User: The target is the putative phage metallopeptidase domain-containing protein from Thermofilum.

Target sequence: MAKLRYERDPETEKLVRKIVVCLRLDWIDPSRVYVVKSRKSASNAIARIYGLPKVFQVSLGLEPCYVIELISEKFDRLPEEEKIKVLLHELMHIPKTFSGGLRPHGRYTSKRTIDKLYAMLRDAKKSGSC

Starting nanobody: QVQLQESGGGLVQPGGSLRLSCAASGFTFEDYYMNWVRQAPGEGREWVSSIFRNDRFTYYADSVKGRFTIARDNVKNTLYLLMDSLKSDDTAVYYCARSDFNPRYSLSLIESWGQGTQVTVSS

Predicted structure:
Amino acid sequence: MAKLRYERDPETEKLVRKIVVCLRLDWIDPSRVYVVKSRKSASNAIARIYGLPKVFQVSLGLEPCYVIELISEKFDRLPEEEKIKVLLHELMHIPKTFSGGLRPHGRYTSKRTIDKLYAMLRDAKKSGSC
Amino acid sequence: QVQLQESGGGLVQPGGSLRLSCAASGFTFEDYYMNWVRQAPGEGREWVSSIFRNDRFTYYADSVKGRFTIARDNVKNTLYLLMDSLKSDDTAVYYCARSDFNPRYSLSLIESWGQGTQVTVSS
Repeated sequence: MAKLRYERDPETEKLVRKIVVCLRLDWIDPSRVYVVKSRKSASNAIARIYGLPKVFQVSLGLEPCYVIELISEKFDRLPEEEKIKVLLHELMHIPKTFSGGLRPHGRYTSKRTIDKLYAMLRDAKKSGSC
Repeated sequence: QVQLQESGGGLVQPGGSLRLSCAASGFTFEDYYMNWVRQAPGEGREWVSSIFRNDRFTYYADSVKGRFTIARDNVKNTLYLLMDSLKSDDTAVYYCARSDFNPRYSLSLIESWGQGTQVTVSS
């Protein structure tokens, strides 16, 4: 029986770091956001985000960090624009404290907000400032 | 209810200095970008400066770099703009603004505005 597998995705991590810097999402430490791909996930989601819980931070002497999981079977087939919007959506769950917690769905994760952020990223790329 | 009230505008000679203040209430002040935006007579609004947290994340339009300093006091919930070496082109209404994101590329990201304070640079 095939089991859930995770593999680190360094190329998408580079893309995430570029998005964070380009849009000046200043509360996000780009060196502490990781990306993994999963296969054989039972989830109906395209992506999920995890924050390192405080008890692990204290017990293991770790700083806050986040992992974006991409469900490969659903994510990999998306057009480039939709992939970026999925990443933006997951990033907006990161609260301004950057403490390992998650912001619930709300106006930060709304389609309107994500579309504005994507448009801003696209315009920044066209002008050469990203 | 979000309230932003600017003060400290006035008439100043070229080369002079001025400090603008913006008193903020109705929100958790330190959780937001705070911004200065100006509008010269007959012109559109121009982003001037933004700050997130204290002085760690400060951003300036090229036209004001080296002359203006943005600062905030998170205890007093007050935003400042220290303007040095003022020129006639700096004549404008200056607005304090709150945003969830850095509005450098798009003022449409600003959802809360103050009433503005007039700065006039003239001999």

Model: Every structure and binding outcome here is a prediction from modeled complexes, not a measurement.

User: Numbering sequentially along each chain, binder Tyr33 hydrogen-bonds to target Arg24 and Asp26, and binder Phe57 rests against that aspartate. How does predicted binding shift, if at all, with Y33K+F57N?

Model: It shifts sharply downward. No reliable pose emerges, so lost aromatic packing around target Asp26 is only a possible cause.

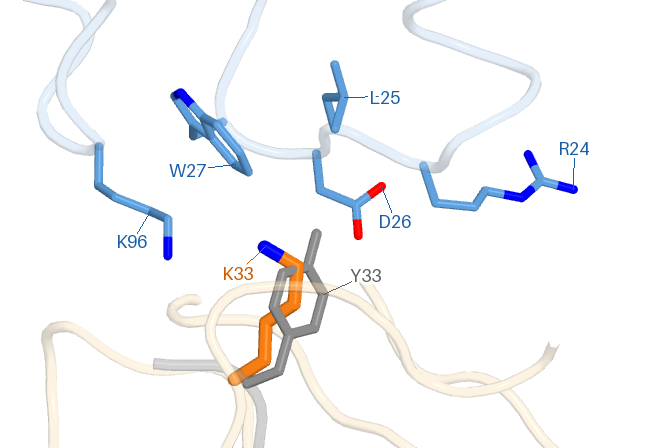
Y33K overlaid on the earlier pose near target Arg24 and Asp26, with the old side chain gray, the new orange and target residues blue. Throughout, dashed lines are the polar contacts of just the one model drawn; the text counts only contacts that most of the models share.

User: Binder Thr28 has no lasting contact, while Phe52 touches target Asp26, Trp27 and Lys96. Is T28D+F52R predicted to bind more strongly or weakly than the current lead?

Model: Far more weakly, with no dependable pose. Arginine may be unwelcome beside target Lys96, though neither substitution is isolated.

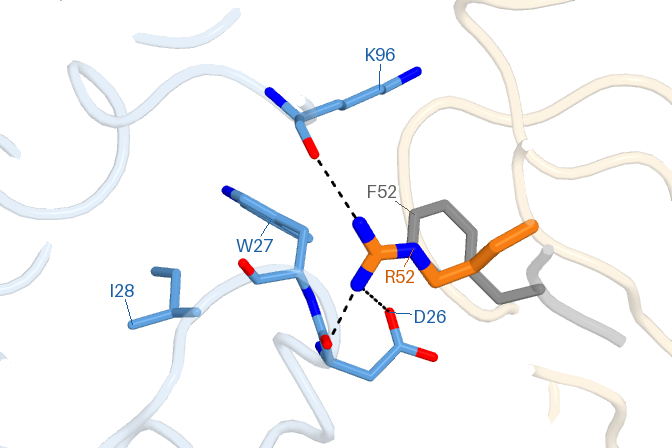
F52R beside target Asp26, Trp27 and Lys96.

User: Binder Asp100 salt-bridges target Arg107 and hydrogen-bonds to Tyr108, while binder Arg104 sits near target Arg24. Is D100Y+R104Q enhancing, neutral or detrimental for predicted affinity?

Model: Strongly enhancing, making this the current lead. Binder Tyr100 lies against target Trp27, Lys96 and Tyr108, binder Gln104 grazes target Arg24, and binder Glu111 now pairs with target Arg107. Added packing and relieved charge repulsion may both contribute.

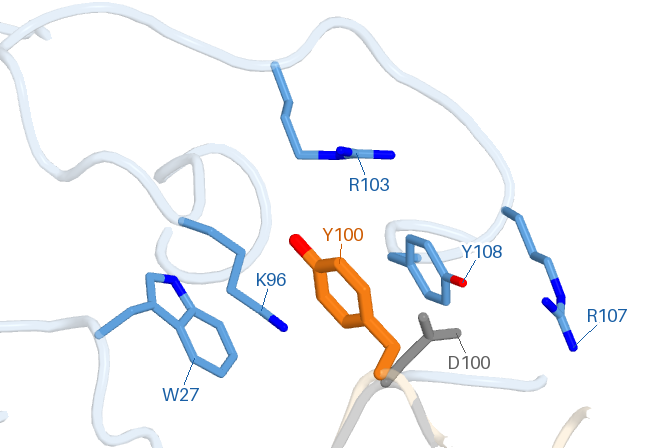
D100Y among target Trp27, Lys96, Arg107 and Tyr108.

User: F57S+Y100D replaces that tyrosine and the binder ring on target Asp26. Which way does modeled binding move?

Model: Downward. Binder Ser57 still touches target Asp26, and binder Asp100 regains its salt bridge but leaves target Trp27 and Lys96. Losing aromatic surface at either position could explain it.

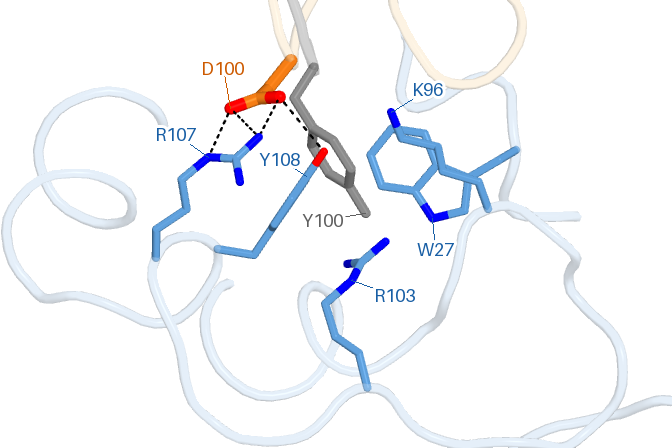
Y100D near target Trp27, Arg107 and Tyr108.

User: Binder Leu109 contacts target Lys116 and Met120. Is Y100D+L109F, which also removes the tyrosine's packing, expected to be stronger or weaker than the current lead?

Model: Neither, about on par, so the lead stays. Binder Asp100 again pairs with target Arg107, and binder Phe109 additionally reaches target Leu117. Either phenylalanine offsets a loss, or the tyrosine matters less than its contacts suggest.

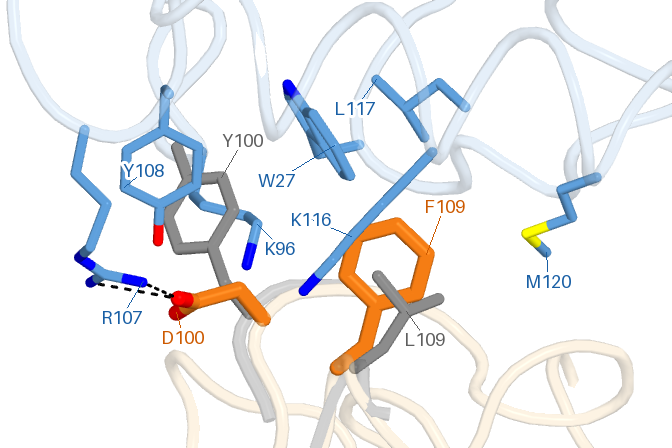
Y100D+L109F with target Arg107, Tyr108, Leu117 and Met120.

User: Binder Arg53 hydrogen-bonds to target Lys96's backbone, and binder Glu111 engages target Arg107 and Tyr108. How would you classify the computed effect of R53T+E111D?

Model: Severely detrimental, with no trustworthy pose. Both side chains shorten and may no longer reach their partners, even though aspartate keeps the charge.

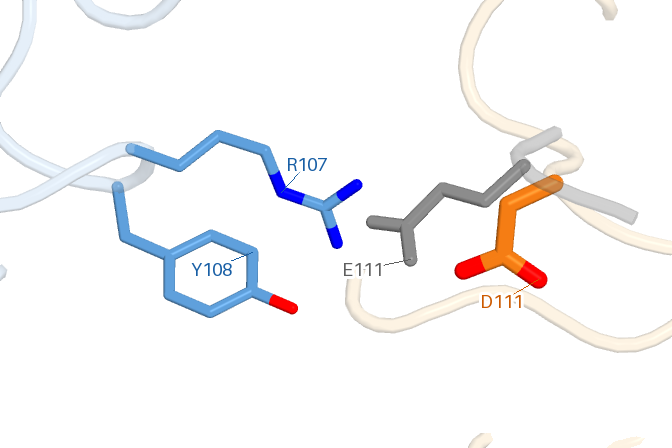
E111D beside target Arg107 and Tyr108.

User: Binder Gln104 only brushes target Arg24. Does Q104W shift predicted binding?

Model: It shifts upward, and this variant becomes the current lead. Binder Trp104 spreads across target Leu23, Arg24 and Met120. Its broad ring probably buries nonpolar surface that glutamine leaves exposed.

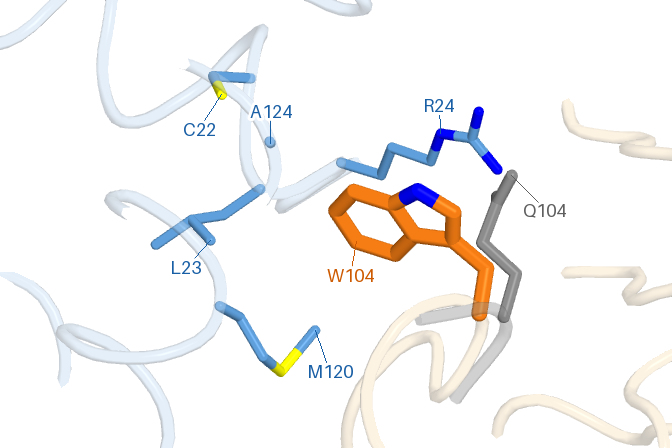
Q104W against target Leu23, Arg24 and Met120.

User: W104P takes the ring off that patch. Is the modeled binder stronger or weaker?

Model: Much weaker. The pose shifts, and binder Pro104 makes no persistent contact. Proline lacks the ring's reach and may also distort the CDR3 loop.

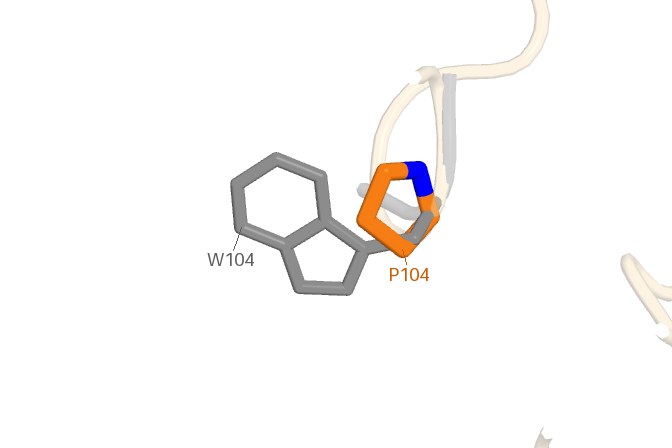
W104P, with the old binder overlaid on the new pose.

User: Binder Asp31 has a backbone hydrogen bond with target Lys96. Is D31N enhancing, neutral or detrimental in the predictions?

Model: Highly detrimental. Binder Asn31 instead meets target Arg17 and Val21, while other binder residues lose packing against target Leu23, Leu25 and Asp26. The negative charge may help orient the binder near the lysine.

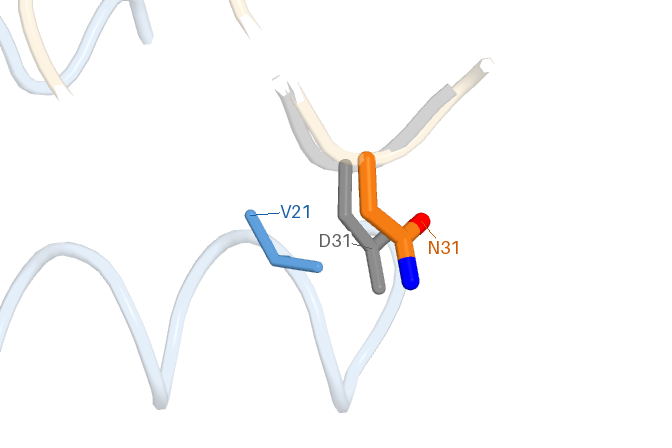
D31N near target Val21, with the old binder overlaid on the new pose.

User: Binder Asn102 leans on target Arg24. How does expected binding shift with N102V?

Model: Downward. Binder Val102 keeps that contact, but binder Trp104 loses target Leu23. Valine's branching near the backbone may nudge the loop.

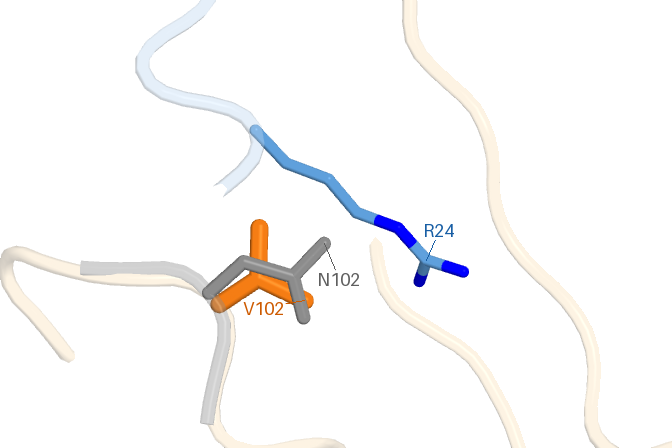
N102V beside target Arg24.

User: Binder Phe101 nestles among target Leu25, Trp27, Met92, Tyr108, Thr113 and Leu117, and binder Trp104 covers target Leu23, Arg24 and Met120. Is F101W+W104L predicted to be stronger or weaker?

Model: Far weaker. Neither new residue holds a contact, and binder Tyr100 loses target Trp27. Tryptophan may overfill the pocket, or leucine may cover too little of the neighboring patch.

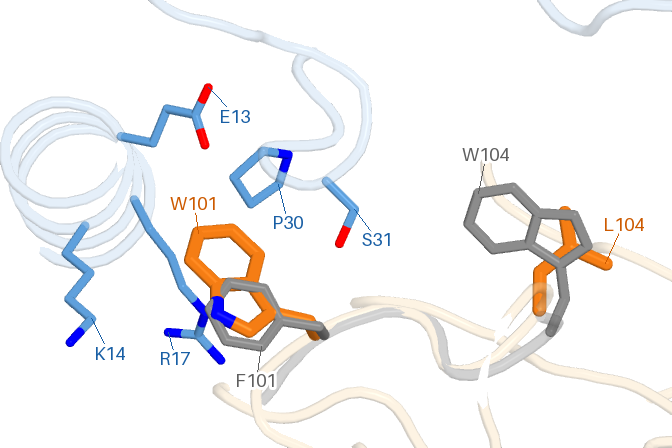
F101W+W104L near target Lys14, Arg17 and Pro30, with the old binder overlaid on the new pose.

User: L109P replaces the binder leucine lying against target Lys116 and Met120. How would you classify its effect on modeled affinity?

Model: Very detrimental. The binder sits differently, with its Pro109 disengaged. Since phenylalanine appears tolerated here, proline's backbone constraint is a likely cause.

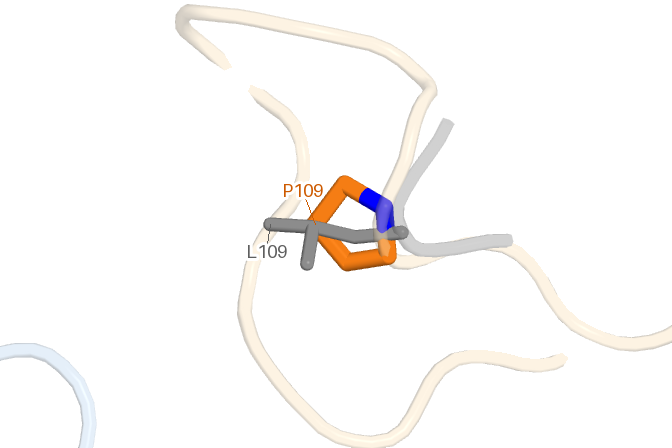
L109P, with the old binder superimposed on the new pose.

User: Binder Arg53 bonds to target Lys96's backbone, and binder Asn102 touches target Arg24. Where does R53F+N102L move predicted binding?

Model: Steeply downward. Both replacements touch the same partners, but phenylalanine cannot make arginine's hydrogen bond. Binder Asp31 and Tyr33 also lose their original backbone bonds. New contacts, including a salt bridge from binder Asp31 to target Lys96, apparently cannot compensate.

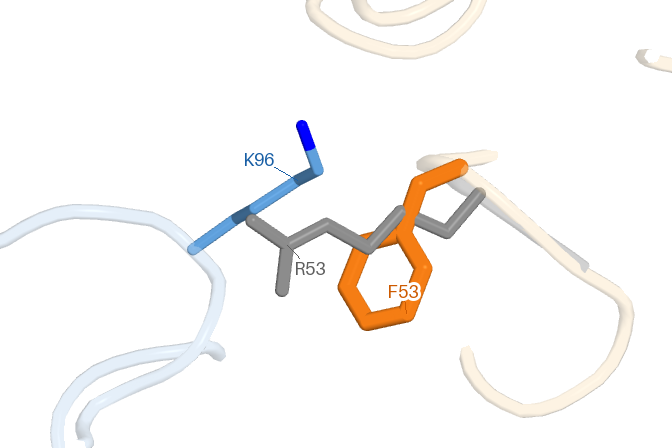
R53F beside target Lys96, with the old binder overlaid on the new pose.

User: Binder Phe52 sits against target Asp26, Trp27 and Lys96. Is F52Y computed to be stronger or weaker than the current lead?

Model: About on par, so it is not kept. Binder Tyr52 touches the same residues, suggesting that the ring matters and the hydroxyl adds little.

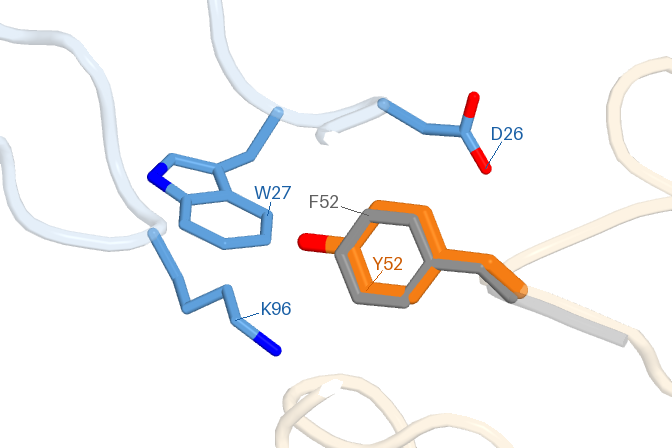
F52Y against target Asp26, Trp27 and Lys96.

User: Binder Ser108 just skims target Lys116. Is S108E enhancing, neutral or detrimental for predicted affinity?

Model: Neutral, and serine stays. Binder Glu108 rests against the lysine without a salt bridge, perhaps because water competes for both charges.

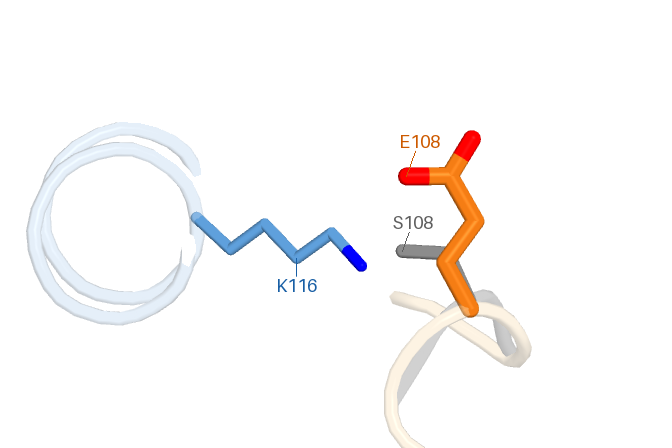
S108E beside target Lys116.

User: Binder Trp104 covers target Leu23, Arg24 and Met120, while binder Glu111 bonds to target Arg107 and Tyr108. How does modeled binding shift with W104G+E111T?

Model: Far downward. The pose changes and neither replacement stays in contact, plausibly because a nonpolar anchor and a salt bridge disappear together.

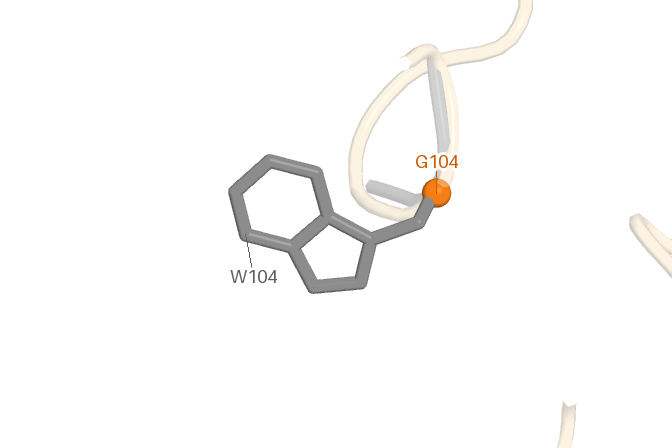
W104G, with the old binder superimposed on the new pose.

User: Which design is best overall?

Model: D100Y+R104W, reached through glutamine at binder position 104, is predicted to bind far better than the start, with a confidently modeled interface.

Final sequence: QVQLQESGGGLVQPGGSLRLSCAASGFTFEDYYMNWVRQAPGEGREWVSSIFRNDRFTYYADSVKGRFTIARDNVKNTLYLLMDSLKSDDTAVYYCARSYFNPWYSLSLIESWGQGTQVTVSS

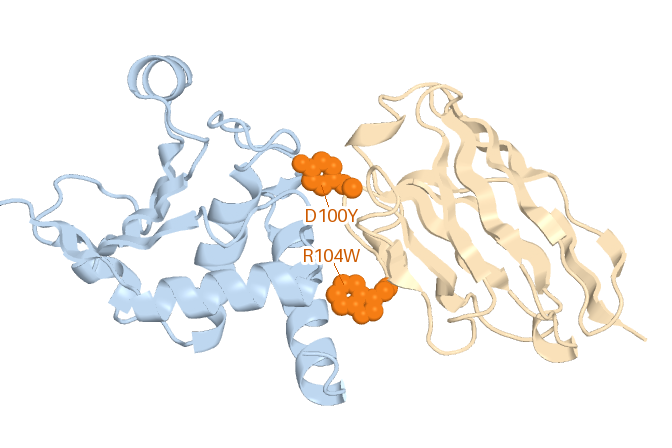
The final complex, with the target pale blue, the binder pale orange and the changed side chains as orange spheres.

User: What does this target want from a binder?

Model: The predictions favor an aromatic CDR3. The clearest case is binder Trp104 over target Leu23, Arg24 and Met120. Binder Phe101 fills a largely nonpolar pocket, and binder Tyr100 lies beside target Trp27, though neither is changed alone. Binder Tyr105 and a hydrophobic residue at 109 add cover over target Met120.

Around that core, they favor phenylalanine or tyrosine at binder position 52, and retain binder Tyr33, Phe57 and Tyr59 around target Asp26. They also favor keeping the polar contacts: binder Asp31 and Arg53 at target Lys96, binder Asn102 at target Arg24, and binder Glu111 at target Arg107.

They disfavor proline at binder positions 104 or 109, asparagine at 31 and valine at 102. Paired substitutions also argue, less directly, against positive charge at 33, 52 or 104 and shorter side chains at 53 or 111.